# Shaping a minibinder against a lyase-family enzyme

An asparagine at the end of a helix offers a polar foothold beside a patch of alanines and an isoleucine. This site belongs to a catechol 2,3-dioxygenase-like lactoylglutathione lyase family enzyme from Pseudomonadota, the target of a 78-residue minibinder.

Target sequence: MGTHAHDTNGAIAERLASPEEICTRKRDALTKKNCFLEGNEKMFSHVMIGTNDLEKAKAFYDNLLGTLGVPPGIVDRHRIFYRTKTGTFSVTKPIDGKPATFANGGTIGFAATSPEEANAWHASGIANGGTTCEEPPGIRGMGDLKLHCAYLRDPDGNKLCAVYRVPKA

Starting binder: QDFESMSVAEKLRVAESGLAMFEAYLAYLRSQGKDSSSVVEMLRLLRAYRDNGDEAALRLFVEGVPSSYKAVEASARQ

All structures and binding changes described here are computed, and none is confirmed by measurement.

The binder's first helix lays M21, F22, A24, Y25 and Y28 against the target, mostly along the helix spanning E116 to N128. Binder Y25 hydrogen-bonds to target N128, and binder Y28 to the backbone of target G66. A binder loop adds V65, S68 and A71, which meet target I126, T132 and T131, respectively. Each mutant is made from, and compared with, the best design so far, called the template.

## 1. P66N

With P66N, predicted binding is about unchanged relative to the template. The binder's loop proline only grazes target I126, G130, T131 and T132, and asparagine makes no lasting contact. There appears to be little to lose in this pose, and the template stays.

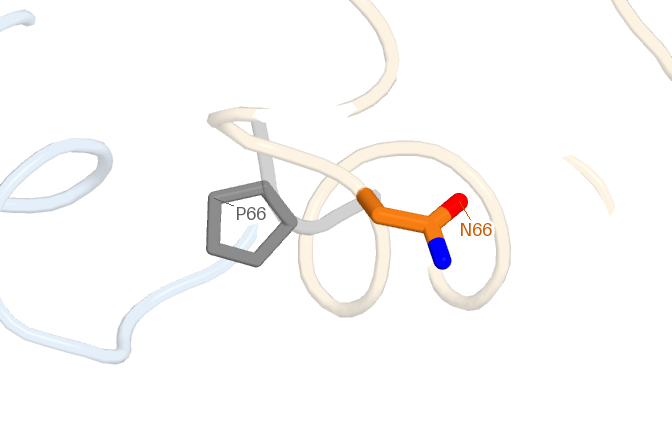
P66N, with the old binder laid onto the new pose, shows the old side chain in gray and the new in orange; target residues, blue in close-ups, are too distant to be drawn. In every panel, a dashed line is a polar contact in that particular model; the description keeps to bonds found in a majority of the models.

## 2. Y25F

Y25F is predicted to make the binder far less sticky toward the target. Binder Y25 packs against target T67, A120, A123 and S124 while hydrogen-bonding to N128. Phenylalanine keeps the ring and lacks only the hydroxyl, yet the mutant has no reliable docked position. The hydroxyl probably anchors the ring through N128. The mutation is discarded.

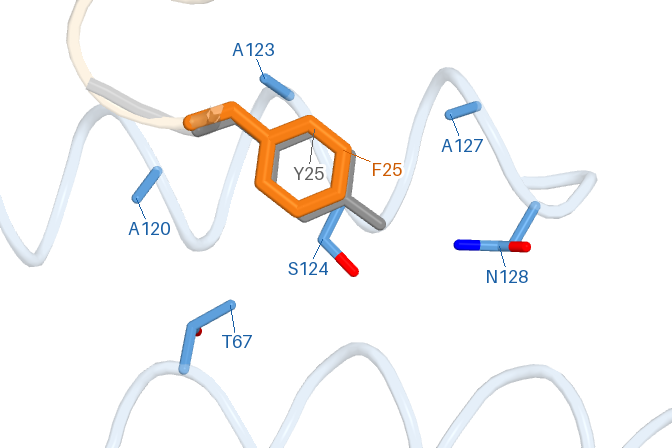
Y25F is shown with target T67, A120, A123, S124, A127 and N128.

## 3. F22Y+S67T

Per the model, F22Y+S67T probably impairs recognition of the target severely. Binder Y22 rests on target A123 as phenylalanine does, and binder T67, like serine, only brushes target T131 and T132.

The differences lie elsewhere. Binder M21 gains target N119 while A24 loses it, and Y25 loses both its packing on target T67 and its hydrogen bond to N128. Disturbing Y25 may explain the decline, but neither mutation can be singled out, and neither is kept.

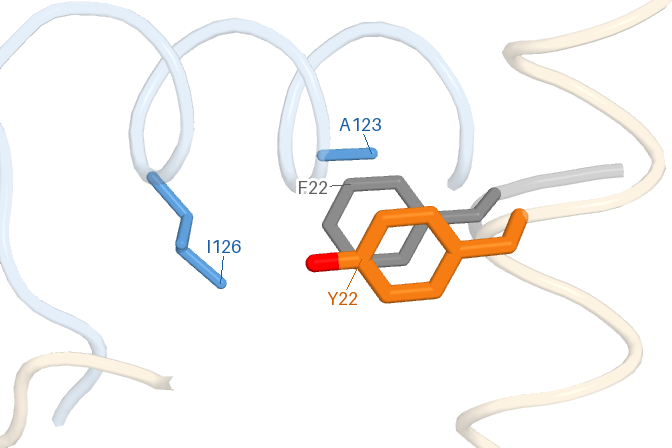
F22Y is shown with target A123 and I126.

## 4. A24M+S68F

As a variant of the template, A24M+S68F is a much weaker predicted binder. The binder's A24 sits against target E116, N119 and A120, and its S68 hydrogen-bonds to the backbone of target T132. With both enlarged, the binder cannot be placed with confidence. Crowding at either site or loss of the serine hydroxyl could be responsible. The template is retained.

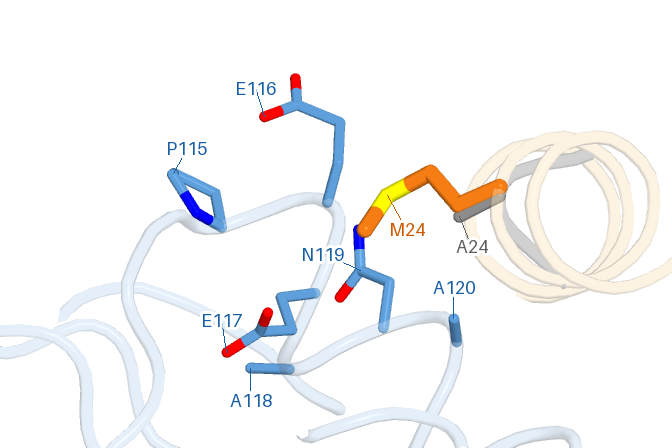
A24M, with the variant laid onto the earlier pose, is shown beside target P115, E116, E117, A118, N119 and A120.

## 5. A24D

With A24D, the binder is expected to grip the target about as well as before. Aspartate keeps the packing on target E116, N119 and A120 and adds a hydrogen bond to N119. The pose shifts: binder M21 picks up target N119 and gives up I126, which binder F22 now touches.

Position 24 can therefore hold a short polar side chain. The new bond may be offset by the cost of stripping water from a carboxylate near target E116. Alanine stays in the template.

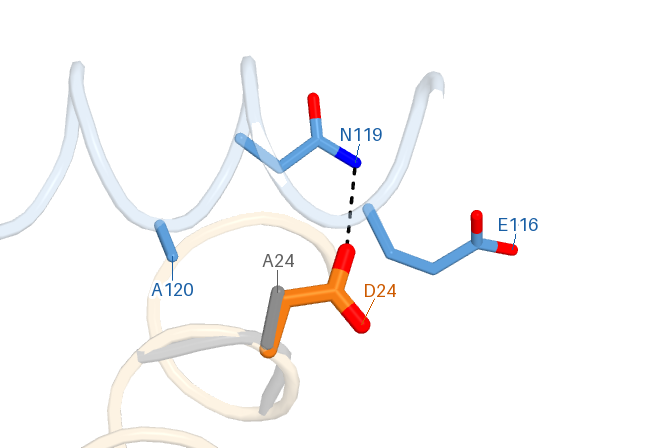
A24D is shown with target E116, N119 and A120.

## 6. Y25H

For Y25H, computed binding deteriorates sharply. Histidine is aromatic and can form hydrogen bonds, but no dependable complex emerges. Its shorter side chain probably cannot reach target N128 while covering T67, A120, A123 and S124. Together with Y25F, this suggests that the site needs both the ring and a polar group at tyrosine's reach. Y25 remains.

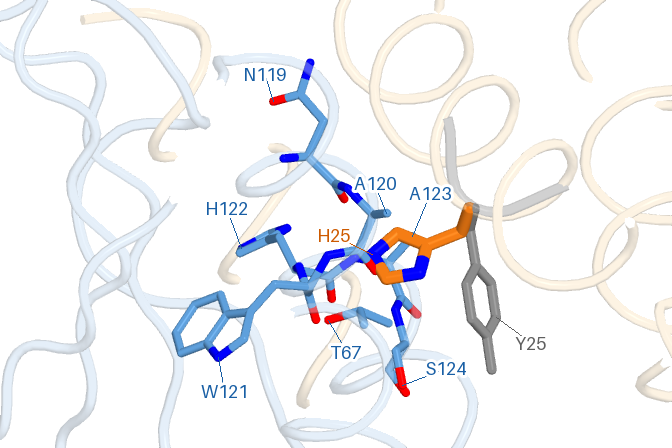
Y25H, with the variant laid onto the earlier pose, is shown beside target T67 and N119 through S124.

## 7. A24P

A24P leaves the binder far less sticky in the prediction. Alanine's fit against target E116, N119 and A120 gives way to an uncertain pose. Since aspartate is tolerated here, the likely trouble is the backbone: proline lacks the amide hydrogen that a helix needs, and a kink would fall immediately before binder Y25. The mutation is dropped.

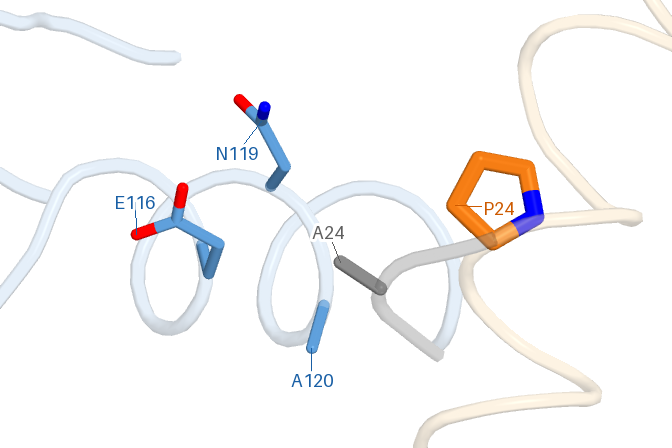
A24P is shown with target E116, N119 and A120.

## 8. Y25F+Y28D

The model suggests that Y25F+Y28D greatly impairs recognition. The pair removes the binder hydroxyl that meets target N128, along with the tyrosine that packs on target G66 and T67 and bonds to the G66 backbone. No convincing pose remains. Because Y25F alone has this effect, the mutant says little about aspartate at position 28. The template stands.

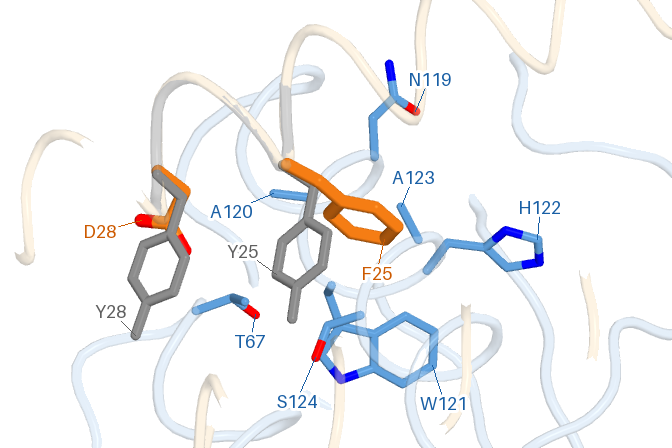
Y25F+Y28D, with the variant laid onto the earlier pose, is shown beside target T67 and N119 through S124.

## 9. S68F

S68F is computed to be a far weaker binder than the template. Phenylalanine cannot reproduce the serine's hydrogen bond to the backbone of target T132, its ring may crowd the loop, and the docking becomes unreliable. This mutation alone suffices to account for the result of A24M+S68F, leaving the effect of A24M unknown. Serine is kept.

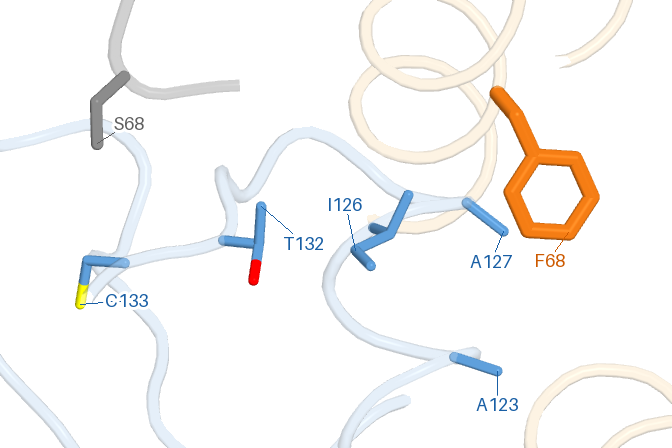
S68F, with the variant laid onto the earlier pose, is shown beside target A123, I126, A127, T132 and C133.

## 10. S67G

With S67G, the binder is predicted to grip the target better. Glycine, like serine, only skims target T131 and T132, so the new contacts appear elsewhere. Binder M21 adds packing on target N119 and A123, and binder F22 on I126.

Glycine allows backbone angles that other residues resist, which may let the loop settle and the helix seat more closely. S67G is carried forward in the new template.

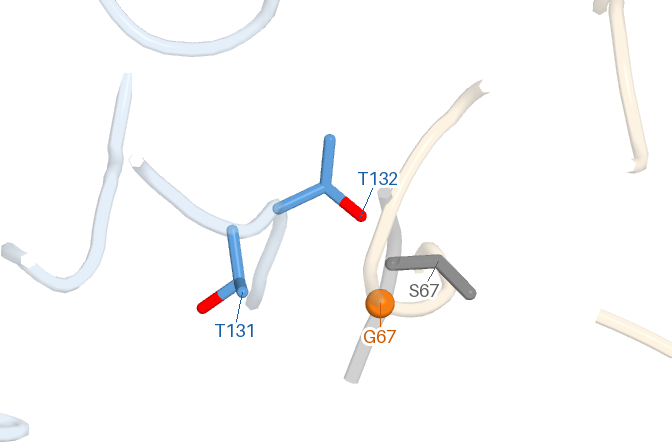
S67G is shown with target T131 and T132.

## 11. P66N

For P66N on the glycine-containing template, predicted binding deteriorates. Binder P66 now packs on target T131 and hydrogen-bonds through its backbone to T132, whereas asparagine holds no steady contact. Binder M21 also loses target N119, and binder V72 loses a contact with target E135.

The mutation that is neutral in mutant 1 probably costs more here because the proline has become part of the interface. A result on one template need not transfer to another. P66 stays.

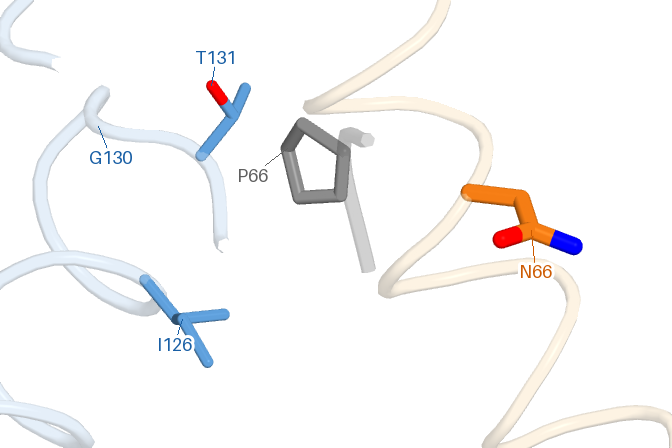
P66N is shown with target I126, G130 and T131.

## 12. Q32R

Q32R is expected to render the binder less sticky. Q32, further along the binder's first helix, has no persistent contact, and the longer arginine only just reaches target G66 and G69. Meanwhile, binder M21 loses target N119 and binder V72 loses E135. The local contacts do not explain these distant losses. The mutation is set aside.

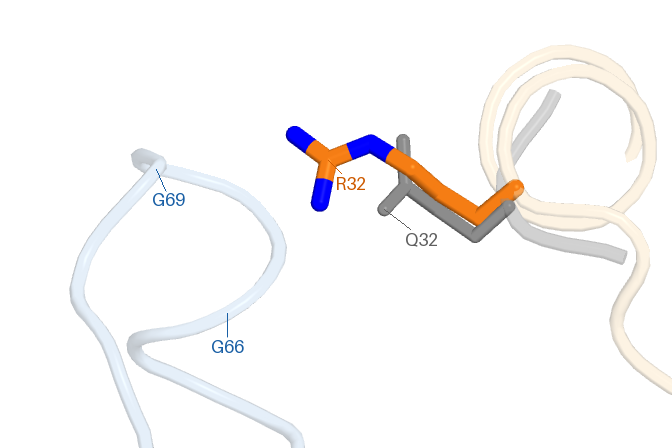
Q32R is shown with target G66 and G69.

## 13. M21T+L60V

Per the model, M21T+L60V probably enhances recognition. Binder M21 packs on target N119, H122, A123 and I126; threonine keeps N119 and A123, releases the others and touches P137. Binder F22 gains target A127, while V72 loses E135. Position 60, in the binder's third helix, has no steady target contact as either leucine or valine.

A compact residue at 21 may let the helices approach more closely, but V60 could also alter the binder's internal packing. Neither is tested alone, so the credit belongs to the pair, and both enter the template.

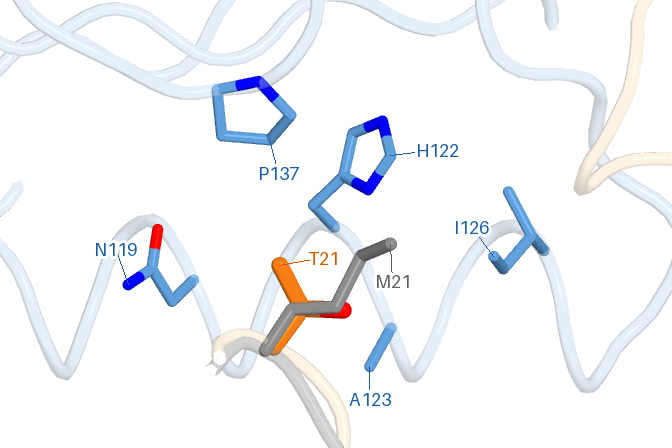
M21T is shown with target N119, H122, A123, I126 and P137.

## 14. Q78K

Q78K is predicted to bind about as effectively as the template. Neither glutamine nor lysine at the binder's C-terminus stays in contact with the target, so the added charge presumably faces solvent. It is not carried forward.

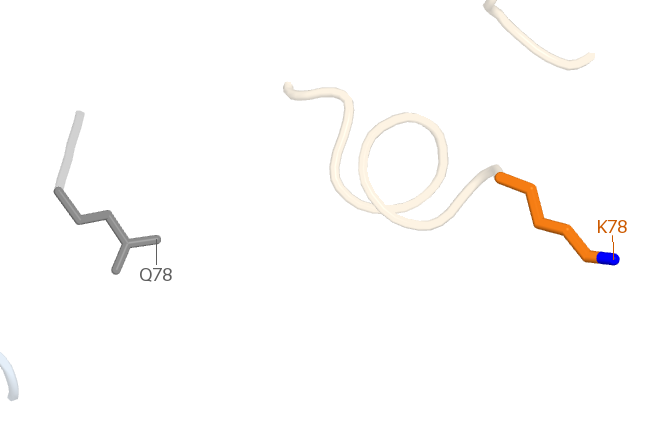
Q78K is shown with the old binder laid onto the new pose, and no target residue is close enough to be drawn.

## 15. Y28M

With Y28M, the modelled binder grips the target far worse. Binder Y28 packs on target G66 and T67 and hydrogen-bonds to the G66 backbone. Methionine keeps T67 but leaves G66 for E117 and A120, and the pose shifts. A flexible chain without a hydroxyl seems a poor substitute for a flat ring lying against exposed backbone. Tyrosine is retained.

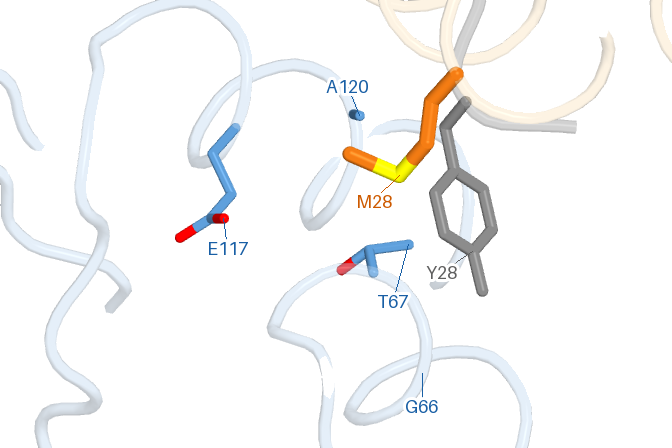
Y28M is shown with target G66, T67, E117 and A120.

## 16. Y28F+S68Q

For Y28F+S68Q, computed binding declines. Binder F28 preserves the packing on target G66 and T67 but cannot form the hydrogen bond. Binder S68, in this template, only lightly touches target I126 and T132, and glutamine grazes T132 alone. The pose shifts, and binder F22 loses target A127.

The milder decline than with Y28M would fit a useful role for the ring, although the second mutation prevents a clean comparison. Neither is adopted.

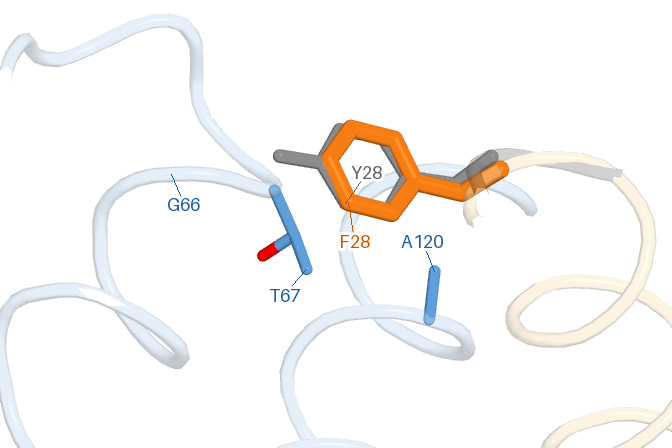
Y28F is shown with target G66, T67 and A120.

## 17. A20K+Y69W

A20K+Y69W is predicted to make the binder much less sticky. Both positions lie at the rim, with binder A20 just touching target N119 and binder Y69 just touching T132. With the larger side chains, no trustworthy pose is found. Crowding or a distorted loop is possible, but such faint contacts do not identify the cause. The template is unchanged.

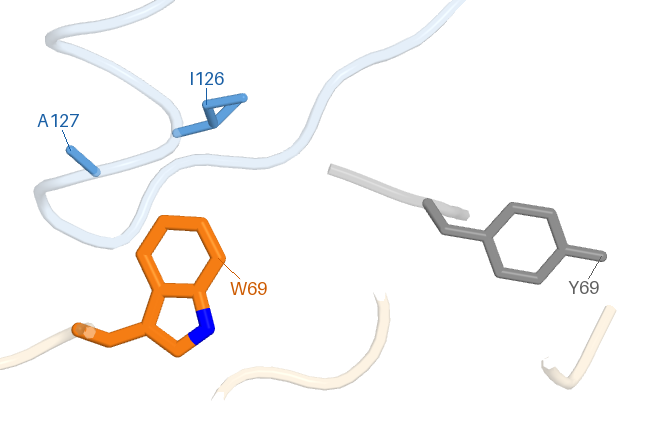
Y69W, with the variant laid onto the earlier pose, is shown beside target I126 and A127.

## The resulting design

The best design is mutant 13, which carries M21T+L60V+S67G relative to the start.

Final binder: QDFESMSVAEKLRVAESGLATFEAYLAYLRSQGKDSSSVVEMLRLLRAYRDNGDEAALRVFVEGVPGSYKAVEASARQ

Its predicted binding is far better than that of the starting design, and its interface is modelled with confidence. Both binder Y25 and Y28 retain their hydrogen bonds. Binder R13 packs on target P136, V65 packs on I126, and the G67 backbone hydrogen-bonds to that of target T132.

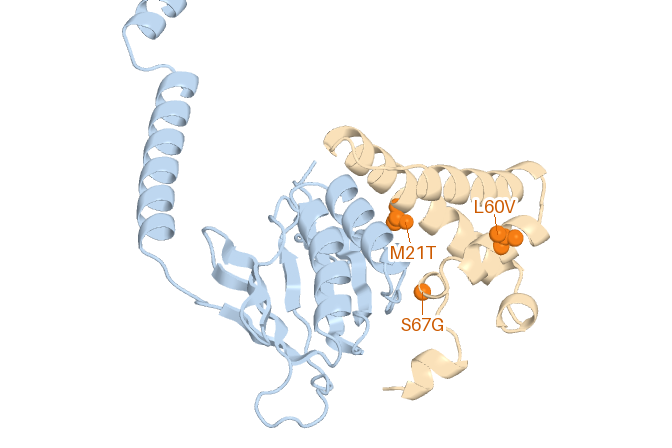
The final complex shows the target in pale blue, the binder in pale orange and the side chains that differ from the start as orange spheres.

## What this target wants from a binder

The predictions favor a continuous helix presenting tyrosines at binder positions 25 and 28. The first covers target T67, A120, A123 and S124 and reaches N128; the second lies on G66 and T67 and bonds to the backbone. Around them, the favored design has phenylalanine at 22 against target A123, I126 and A127, and alanine at 24, where aspartate is also tolerated. Threonine at 21 is favored in combination with valine at 60.

In the binder loop beside target T131 and T132, the predictions favor proline at 66 with glycine at 67, followed by a small serine at 68. They disfavor replacing either key tyrosine, putting proline at 24 or arginine at 32, and placing a bulky ring at 68. They also disfavor F22Y+S67T and A20K+Y69W as pairs, with the individual contributions unresolved.